# Tuning a helical minibinder against a Streptomyces NUDIX hydrolase

A lone histidine sits among the strand residues of this site on a Streptomyces NUDIX hydrolase. Around it lies a sheet surface of small hydrophobic and polar side chains, bordered by loops. The binder was a 64-residue minibinder that met the site with its second and third helices.

Target sequence: MDTDVRTRVSAYAIAVDDDRLLLARLSAASPVFAPGLWHLPGGGIDPGEQPVEALARELREETGLELSAARLPDARSYGARRHGVSWHLTALFYAVDLPRGAPVVTETDGSTDAAVWVPLADLRTSTLSPAAADAVRMLGSRSGHHE

Starting binder: SSEEKEELLKEMQKAAEEGDEEEFLYVLSALIQLLQQSNDPEDLEIYKKVEALIQEFVAKIRAQ

Predicted starting complex, target first:
């Protein structure tokens, strides 16, 4: 009973275009991280979905963009405590190719209330969710960030 | 089942050692499906191993 650690697996997109990172701002409906933080597009994998299928679905809902390719760059775990329940959150971070275009949040009452391409040079870790901050560090390893 | 999860974990490890990205991702997807359908407290150890294997695999690919 007291081993009530709940698990969740989420798939997140690391999308870079023209030295900009696609970020999603957390709404008041955010279940894990504080509203107003910039997070990655993505979310939980539903029963019966493959991780890339969940990622494509979440990208459409949160950004209106269609996933064309995804590559697995890394994974991280995050501990969370919500309403007395301990969570172990496993995040799968996919480097993705998306068509060019302005993102539009298409879901209502969801955990995302804005999606924006943000120049890598403008990112501040204090405004990022822990997962988004890790993604930025992963980009630094690739040497694919700003000039 | 628990046995099926462990077998997929072994297959994932083998794919990582061989640098077989297609097989690695295929097995990862299958293992995630089993884990998402399960409420076994012992699965936490499997999640931790999956994280470690993904990190090892990425490090191996980047070293090549």
């Amino acid at each position: 009973m007291d081993t009530d650690v709940r698990t969740r697996v989420s798939a997140y997109a690391i999308a870079v275009d023209d030295d900009r990172l696609l970020l999603a701002r957390l709404s008041a409906a955010s279940p894990v991280f504080a509203p107003g933080l910039w997070h990655l597009p993505g979310g939980g994998i539903d029963p019966g979905e493959q991780p890339v299928e969940a990622l494509a679905r979440e990208l459409r809902e949160e950004t209106g963009l269609e996933l064309s390719a995804a590559r697995l760059p890394d994974a991280r775990s995050y501990g969370a405590r919500r309403h007395g329940v301990s969570w172990h959150l496993t995040a799968l971070f996919y480097a993705v190719d998306l068509p060019r275009g302005a993102p539009v949040v298409t879901e209502t009452d969801g955990s995302t209330d804005a999606a924006v391409w943000v120049p890598l040079a403008d990112l501040r870790t204090s405004t990022l969710s822990p997962a988004a901050a890790d993604a930025v560090r992963m980009l630094g390893s690739r040497s694919g960030h700003h000039e | 089942s628990s046995e099926e999860k462990e077998e997929l974990l072994k297959e994932m490890q083998k794919a990582a050692e061989e640098g077989d990205e297609e097989e690695f991702l295929y097995v990862l997807s299958a293992l995630i499906q089993l884990l998402q359908q399960s409420n076994d407290p012992e699965d936490l150890e499997i999640y931790k191993k999956v994280e470690a294997l993904i990190q090892e695999f990425v490090a191996k690919i980047r070293a090549q």

All structures here were predicted, and effects on binding were estimated from those models rather than measured. Each step was made on the current lead, the best design up to that point, and compared with it. Mutated residues always belong to the binder.

## The strand from Asp74 to Ser77 and the sheet beside it

The first step was Glu51 to Gln, in helix 3. The glutamate lay against target Ala75, Arg76 and Ser77, hydrogen bonding to both the side chain and backbone of the serine. The result was a large predicted gain, and the variant became the current lead. Gln51 kept just the bond to the Ser77 side chain, while the binder settled into a different position. Removing a negative charge that was costly to bury may have been the benefit, though the movement complicates that reading.

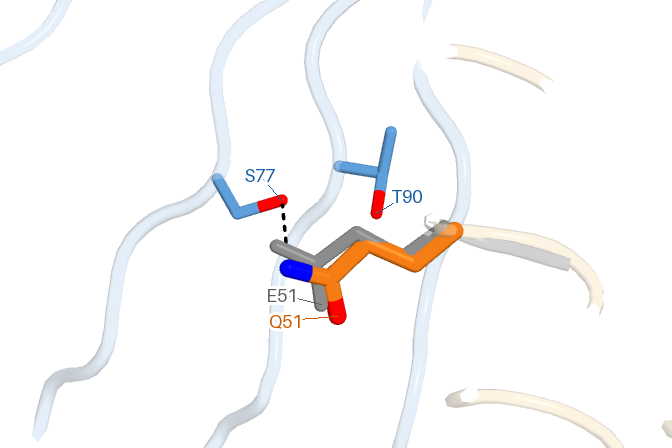
Glu51 to Gln near target Ser77 and Thr90, with the old binder overlaid on the new pose, the old side chain gray, the new one orange and target residues blue. Dashes in these pictures mark polar contacts in a single prediction; the text goes by what most predictions agree on, which may be fewer bonds.

Next came Gln36 to Leu, Leu44 to Ile and Ala52 to Lys. Gln36 had bonded to the backbone of target Ile45 and touched Pro47, Leu44 rested on target Val5 and His88, and Ala52 had no consistent partner. The trio was expected to help, and all three were carried forward. With the binder repositioned again, Leu36 met target Val9, Ile45 and Pro47, Ile44 added target Thr7, and Lys52 stayed free. Better hydrophobic coverage was a plausible cause, but no single mutation could be credited.

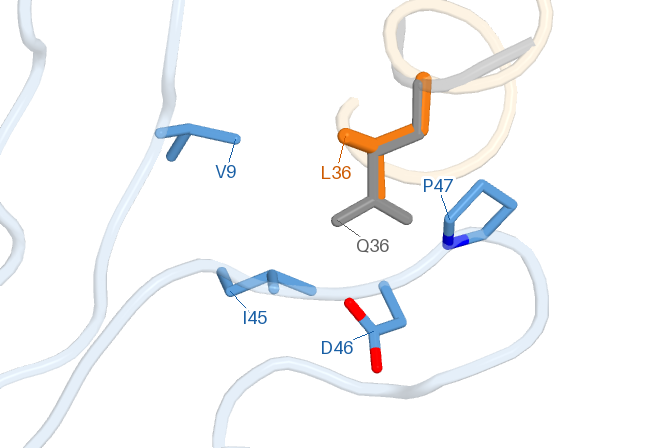
Gln36 to Leu with target Val9, Ile45, Asp46 and Pro47, the old binder superposed on the new pose.

Ile54 to Leu altered a side chain seated against target Leu72, Asp74 and Ala75. This variant was expected to be a much weaker binder. It could not be placed reliably on the target, leaving no new contacts to interpret. Since the two residues are isomers, the position probably depended on shape as well as hydrophobicity.

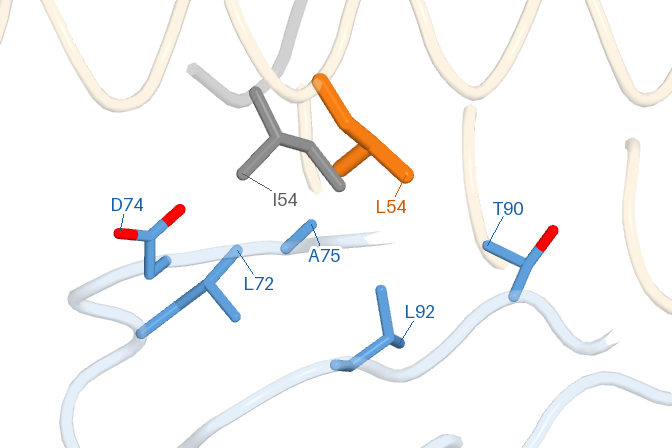
Ile54 to Leu beside target Leu72, Asp74, Ala75, Thr90 and Leu92.

Gln55 to Arg replaced a hydrogen-bond partner of the target's Ala75 backbone. A large predicted loss followed. Arg55 gave up that bond and sat near target Arg76, while binder Leu36 and Lys48 lost touch with target Pro47 and His88, respectively. In this setting, the arginine seemed to bring charge repulsion with nothing to offset it.

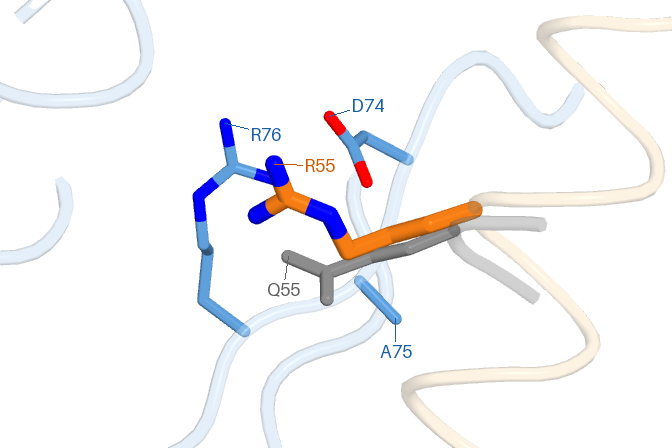
Gln55 to Arg next to target Asp74, Ala75 and Arg76.

## The loops and the sheet between them

The fifth step combined Ile32 to Met, Gln33 to Arg and Val58 to Ala. Ile32 had covered target Val9 and Ile45, Gln33 grazed the target loop from Gly48 to Gln50, and Val58 leaned on target Pro73. Together they were expected to hurt badly. No dependable arrangement of the complex emerged, so the damage could not be traced to any one position.

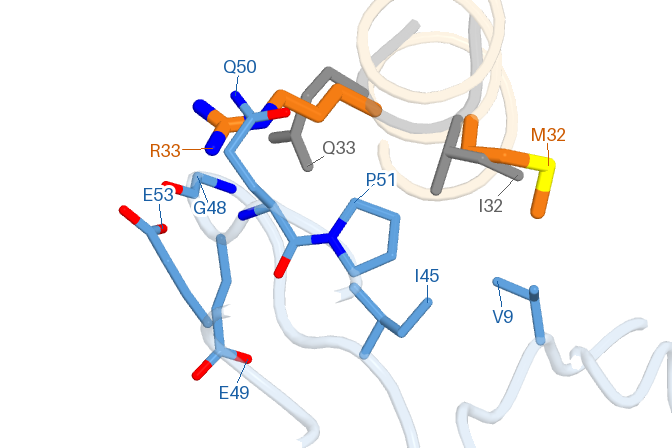
Ile32 to Met and Gln33 to Arg, overlaid on the earlier pose, near target Val9, Ile45 and Gly48 to Pro51.

Leu25 to Met, Tyr47 to Ser and Ile54 to Phe followed. Leu25 had touched target Leu72, Tyr47 spanned target Thr7, Val9 and Thr90, and Ile54 held its place by target Leu72, Asp74 and Ala75. The predicted loss was large, and the binder's placement became uncertain. Serine may have left the sheet uncovered, or phenylalanine may have crowded a spot that had already tolerated leucine poorly.

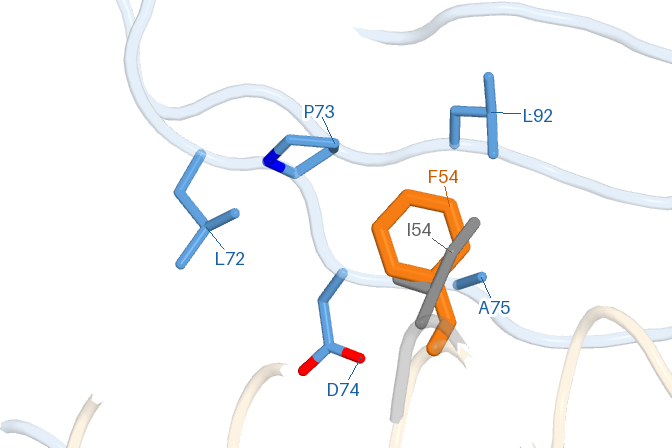
Ile54 to Phe among target Leu72, Pro73, Asp74, Ala75 and Leu92.

Leu25 to Ile then changed that helix 2 contact with target Leu72 on its own. It was expected to hurt a great deal. Ile25 had no lasting contact with the target. Branching closer to the backbone may have kept it from reaching Leu72, although one missing contact hardly explains so large an effect.

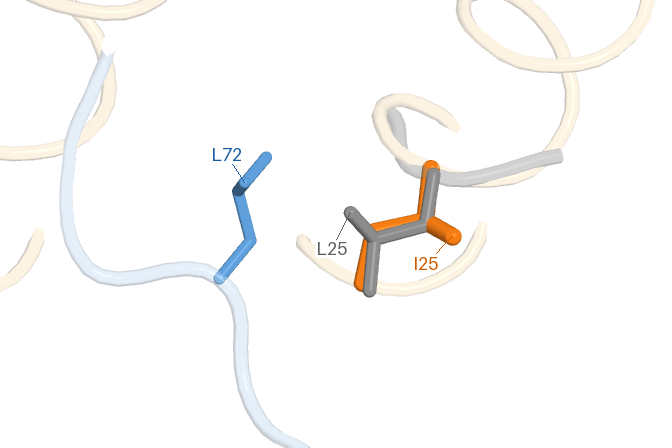
Leu25 to Ile opposite target Leu72.

The eighth step made Tyr26 to Lys, Ile44 to Pro and Tyr47 to Leu. Tyr26 had no regular partner, Ile44 touched target Val5, Thr7 and His88, and Tyr47 lay across target Thr7, Val9 and Thr90. Predicted binding was essentially unchanged, so the current lead stayed. Lys26 remained free, Pro44 let go of Val5, and Leu47 kept the tyrosine's partners while adding His88. Elsewhere, binder Gln51 gained a bond to the target's Ser77 backbone, and binder Leu36 left target Val9 and Pro47. These changes may have cancelled, but an aromatic ring at 47 appeared dispensable.

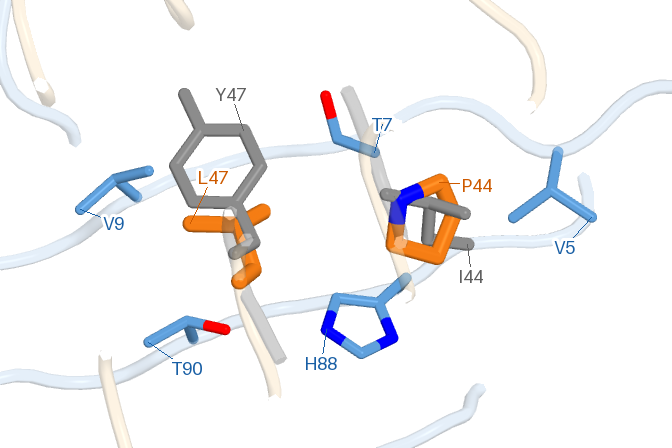
Tyr47 to Leu and Ile44 to Pro over target Val5, Thr7, Val9, His88 and Thr90.

Ser29 to Gly, Tyr47 to Leu and Gln55 to Arg came next. Ser29 had hydrogen bonded to target Gln50, Tyr47 covered the same sheet patch as before, and Gln55 bonded to the target's Ala75 backbone. This combination was expected to be a stronger binder and became the current lead.

Gly29 only brushed target Gln50 and Pro51, and Leu47 sat on target Thr7 and His88. Arg55, still near target Arg76, now formed a salt bridge with target Asp74. Binder Gln33 gained a bond to the target's Asp46 backbone and Gln51 one to the Ser77 backbone, though Leu36 again left target Val9 and Pro47. The salt bridge may explain why an arginine that fared poorly alone was acceptable here. Glycine might also have let helix 2 sit closer to the loop, but neither effect was isolated.

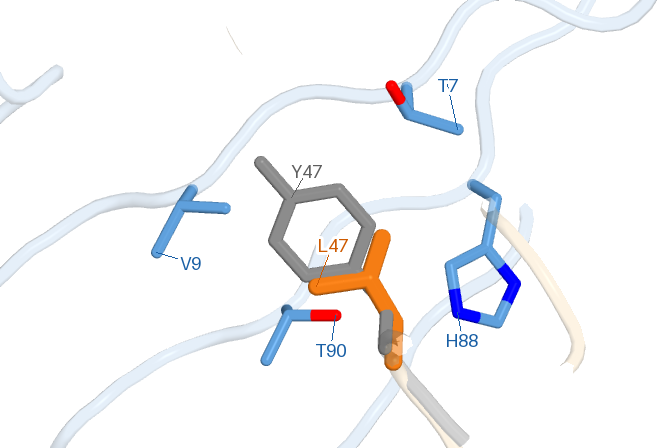
Tyr47 to Leu against target Thr7, Val9, His88 and Thr90.

## The Ile45 loop and the Thr7 patch

Gln33 to Arg was now tested alone. The glutamine hydrogen bonded to the backbone of target Asp46, Gly48 and Glu49 and nestled against Pro47 and Gly48. The swap produced a large predicted loss. Arg33 retained only the Gly48 bond and lay along Gly48, Glu49 and Gln50, forming no salt bridge despite the loop's acidic residues. A compact amide, able to both donate and accept hydrogen bonds, probably matched this backbone better.

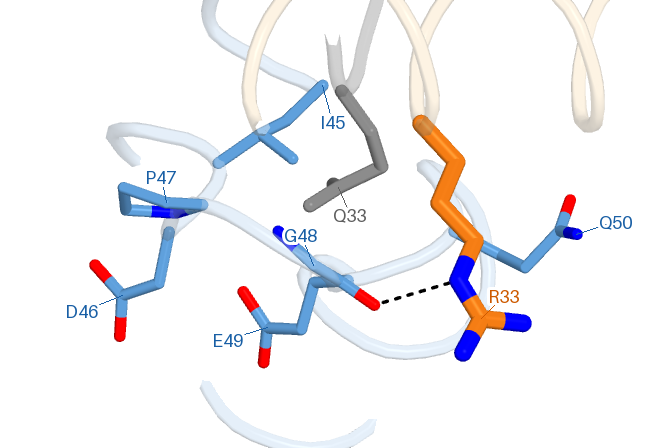
Gln33 to Arg along the target loop from Ile45 to Gln50.

Leu47 to Lys put a charge where leucine had contacted target Thr7 and His88. The variant was expected to bind far more weakly, and its docking could not be trusted. Tyrosine and leucine had both been accommodated here, which suggests that this patch wanted an uncharged cover and gave a buried lysine no partner.

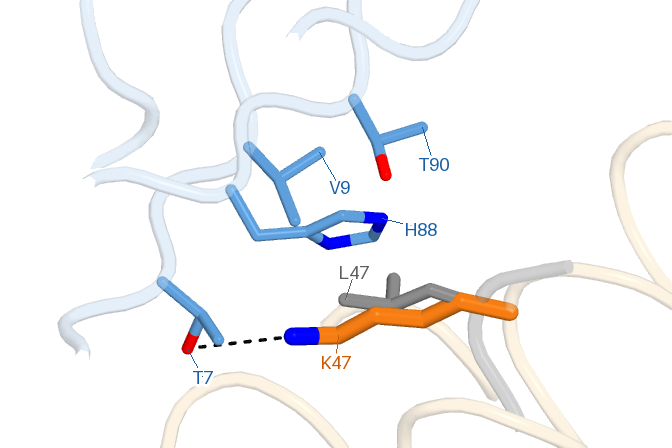
Leu47 to Lys facing target Thr7, Val9, His88 and Thr90.

The twelfth step brought Ile32 to Arg, Leu36 to Glu and Gln51 to Leu. Ile32 had rested on target Val9 and Ile45, and Leu36 on Ile45, while Gln51 touched target Ala75 and Arg76 and bonded to Ser77. The set was expected to hurt severely, and it yielded no credible binding geometry. Placing charges against the hydrophobic Val9 and Ile45 was a likely cause, though neither charge was tested separately.

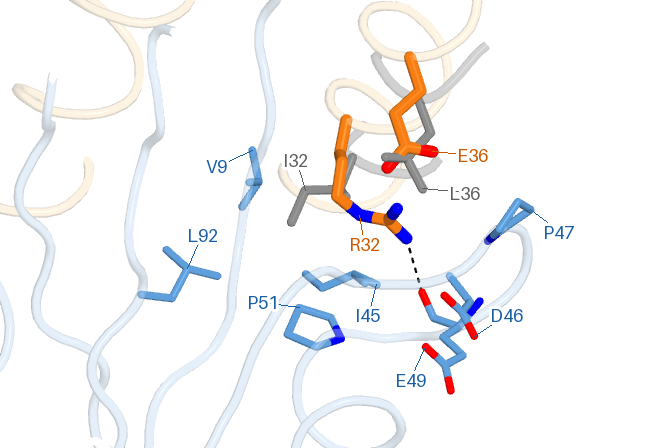
Ile32 to Arg and Leu36 to Glu near target Val9, Ile45, Asp46, Pro47 and Pro51.

Leu47 to Glu, Arg55 to Ile and Val58 to Ile were then made together. The old residues had supplied, in order, the contact with target Thr7 and His88, the salt bridge to target Asp74 and the contact with target Pro73. Here the prediction was a heavy loss, with the binder's position unresolved. Trouble from a charge at 47 would fit the lysine result, but removing the salt bridge could also have contributed.

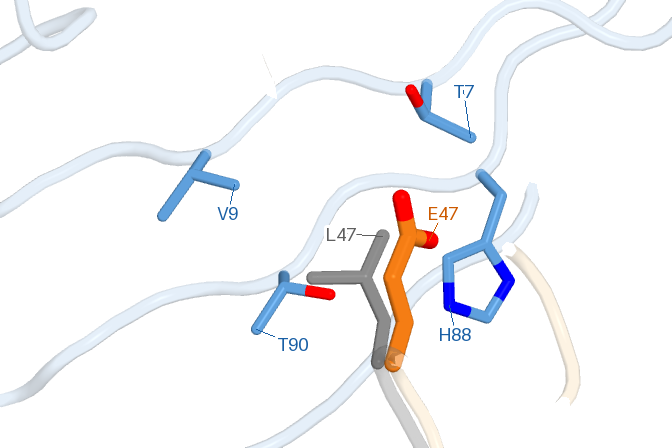
Leu47 to Glu, superposed on the earlier pose, with target Thr7, Val9, His88 and Thr90.

## Both flanks of the interface

Leu25 to Gln, Leu36 to Met and Gln51 to Phe formed the next step. Leu25 by now only skimmed target Gln50 and Leu72, Leu36 touched target Ile45, and Gln51 lay along target Ala75 and Arg76 while bonding to Ser77. The outcome was a large predicted loss. Gln25 made only glancing contacts, Met36 spread over target Val9, Ile45 and Asp46, and Phe51 reached target Thr90 but lost the hydrogen bonds. Binder Ile32 came off target Ile45, and Ile44 off target Val5 and His88. The new side chains may have gained surface by unseating their neighbours.

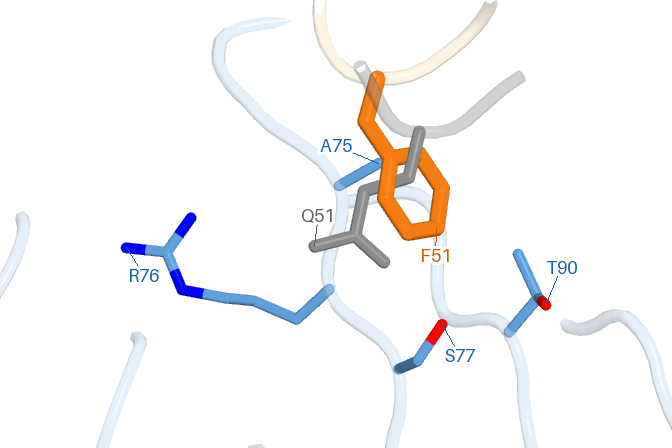
Gln51 to Phe against target Ala75, Arg76, Ser77 and Thr90.

Gly29 to Thr, Ile32 to Tyr and Gln33 to Val all fell in helix 2. Gly29 had been at the fringe of target Gln50 and Pro51, Ile32 covered target Val9 and Ile45, and Gln33 bonded to the loop backbone. The design was expected to be a weaker binder. In a displaced complex, Thr29 met target Ile45 and Pro51, Tyr32 bonded to target Thr7 and the Arg8 backbone, and Val33 touched target Ile45 and Pro47. These contacts apparently did not repay the loss of Gln33's bonds and of binder contacts with target His88.

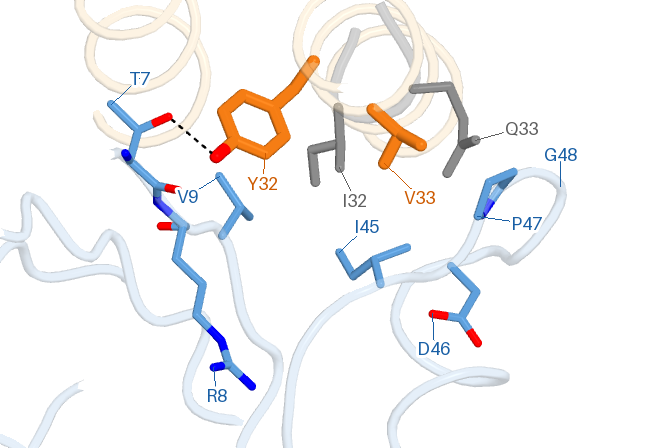
Ile32 to Tyr and Gln33 to Val beside target Thr7 to Val9 and Ile45 to Gly48.

Leu25 to His, Glu56 to Lys and Val58 to Ala were tried next. Leu25 made its faint contacts with target Gln50 and Leu72, Glu56 had no stable partner, and Val58 touched target Pro73. They gave a predicted gain and were all kept in the current lead. His25 settled against Leu72, Ala58 still reached Pro73, and Lys56 stayed clear of the target. Binder Leu47 lost target His88, and Gln51 lost its bond to the Ser77 backbone. Firmer contact with Leu72 may have helped, as might extra positive charge near an acidic target, but the step did not separate them.

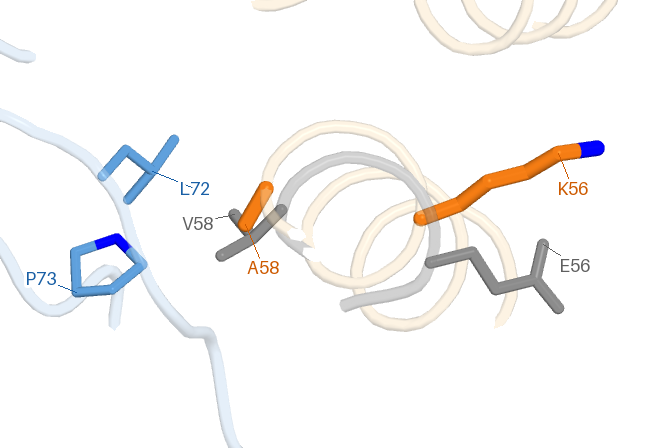
Val58 to Ala and Glu56 to Lys, shown with target Leu72 and Pro73.

Gln51 to Leu, on its own, replaced a residue that touched target Ala75 and Arg76 and bonded to Ser77 and the Ala75 backbone. It was expected neither to help nor to hurt appreciably, and glutamine was retained. Leu51 lay against Ala75, Arg76 and Ser77 without hydrogen bonds. Nonpolar contact could apparently stand in for them, supporting the idea that the original glutamate's drawback was its charge.

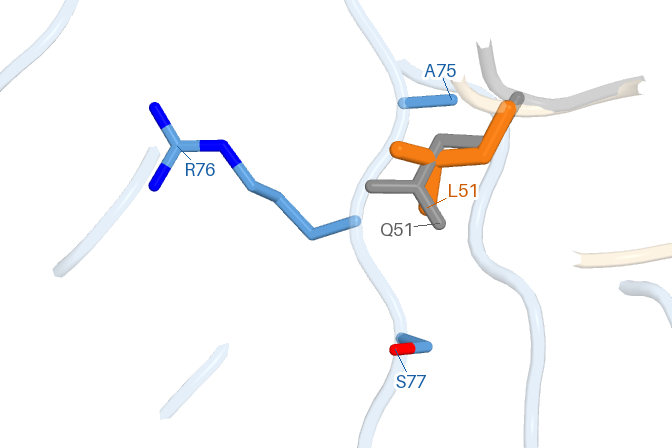
Gln51 to Leu along target Ala75, Arg76 and Ser77.

## The whole interface

The best design came from the sixteenth step. It had a confidently modelled interface and was expected to be a much stronger binder than the start. It carried His25, Gly29, Leu36, Ile44, Leu47, Gln51, Lys52, Arg55, Lys56 and Ala58.

Final binder: SSEEKEELLKEMQKAAEEGDEEEFHYVLGALIQLLLQSNDPEDIEILKKVQKLIRKFAAKIRAQ

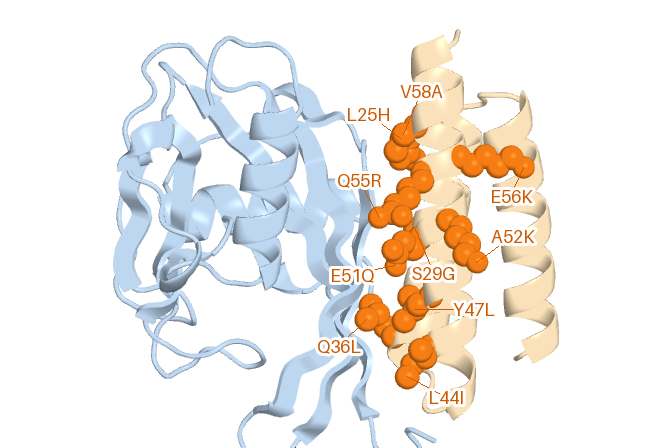
The final complex, with the target pale blue, the binder pale orange and side chains that differ from the start as orange spheres.

The predictions favor hydrophobic cover across the middle of this site: binder Ile32 and Leu36 over the target's Val9 and Ile45 patch, Ile44 over Val5, Thr7 and His88, and leucine or tyrosine at 47 over Thr7. On one flank, they favor binder Gln33 bonding to the loop backbone. On the other, they favor Ile54 against target Leu72, Asp74 and Ala75, with a neutral glutamine or leucine at 51. Histidine at 25 can reach target Leu72, and alanine at 58 suffices for target Pro73. Arginine at 55 looks acceptable only where it can pair with target Asp74, given the neighbouring Arg76.

The clearest things to avoid, by the same predictions, are lysine at 47, glutamate at 51, arginine at 33, leucine at 54 and isoleucine at 25. Charges at 32 and 36, and aromatic rings at 32, 51 and 54, also look unpromising, though they were seen only alongside other mutations.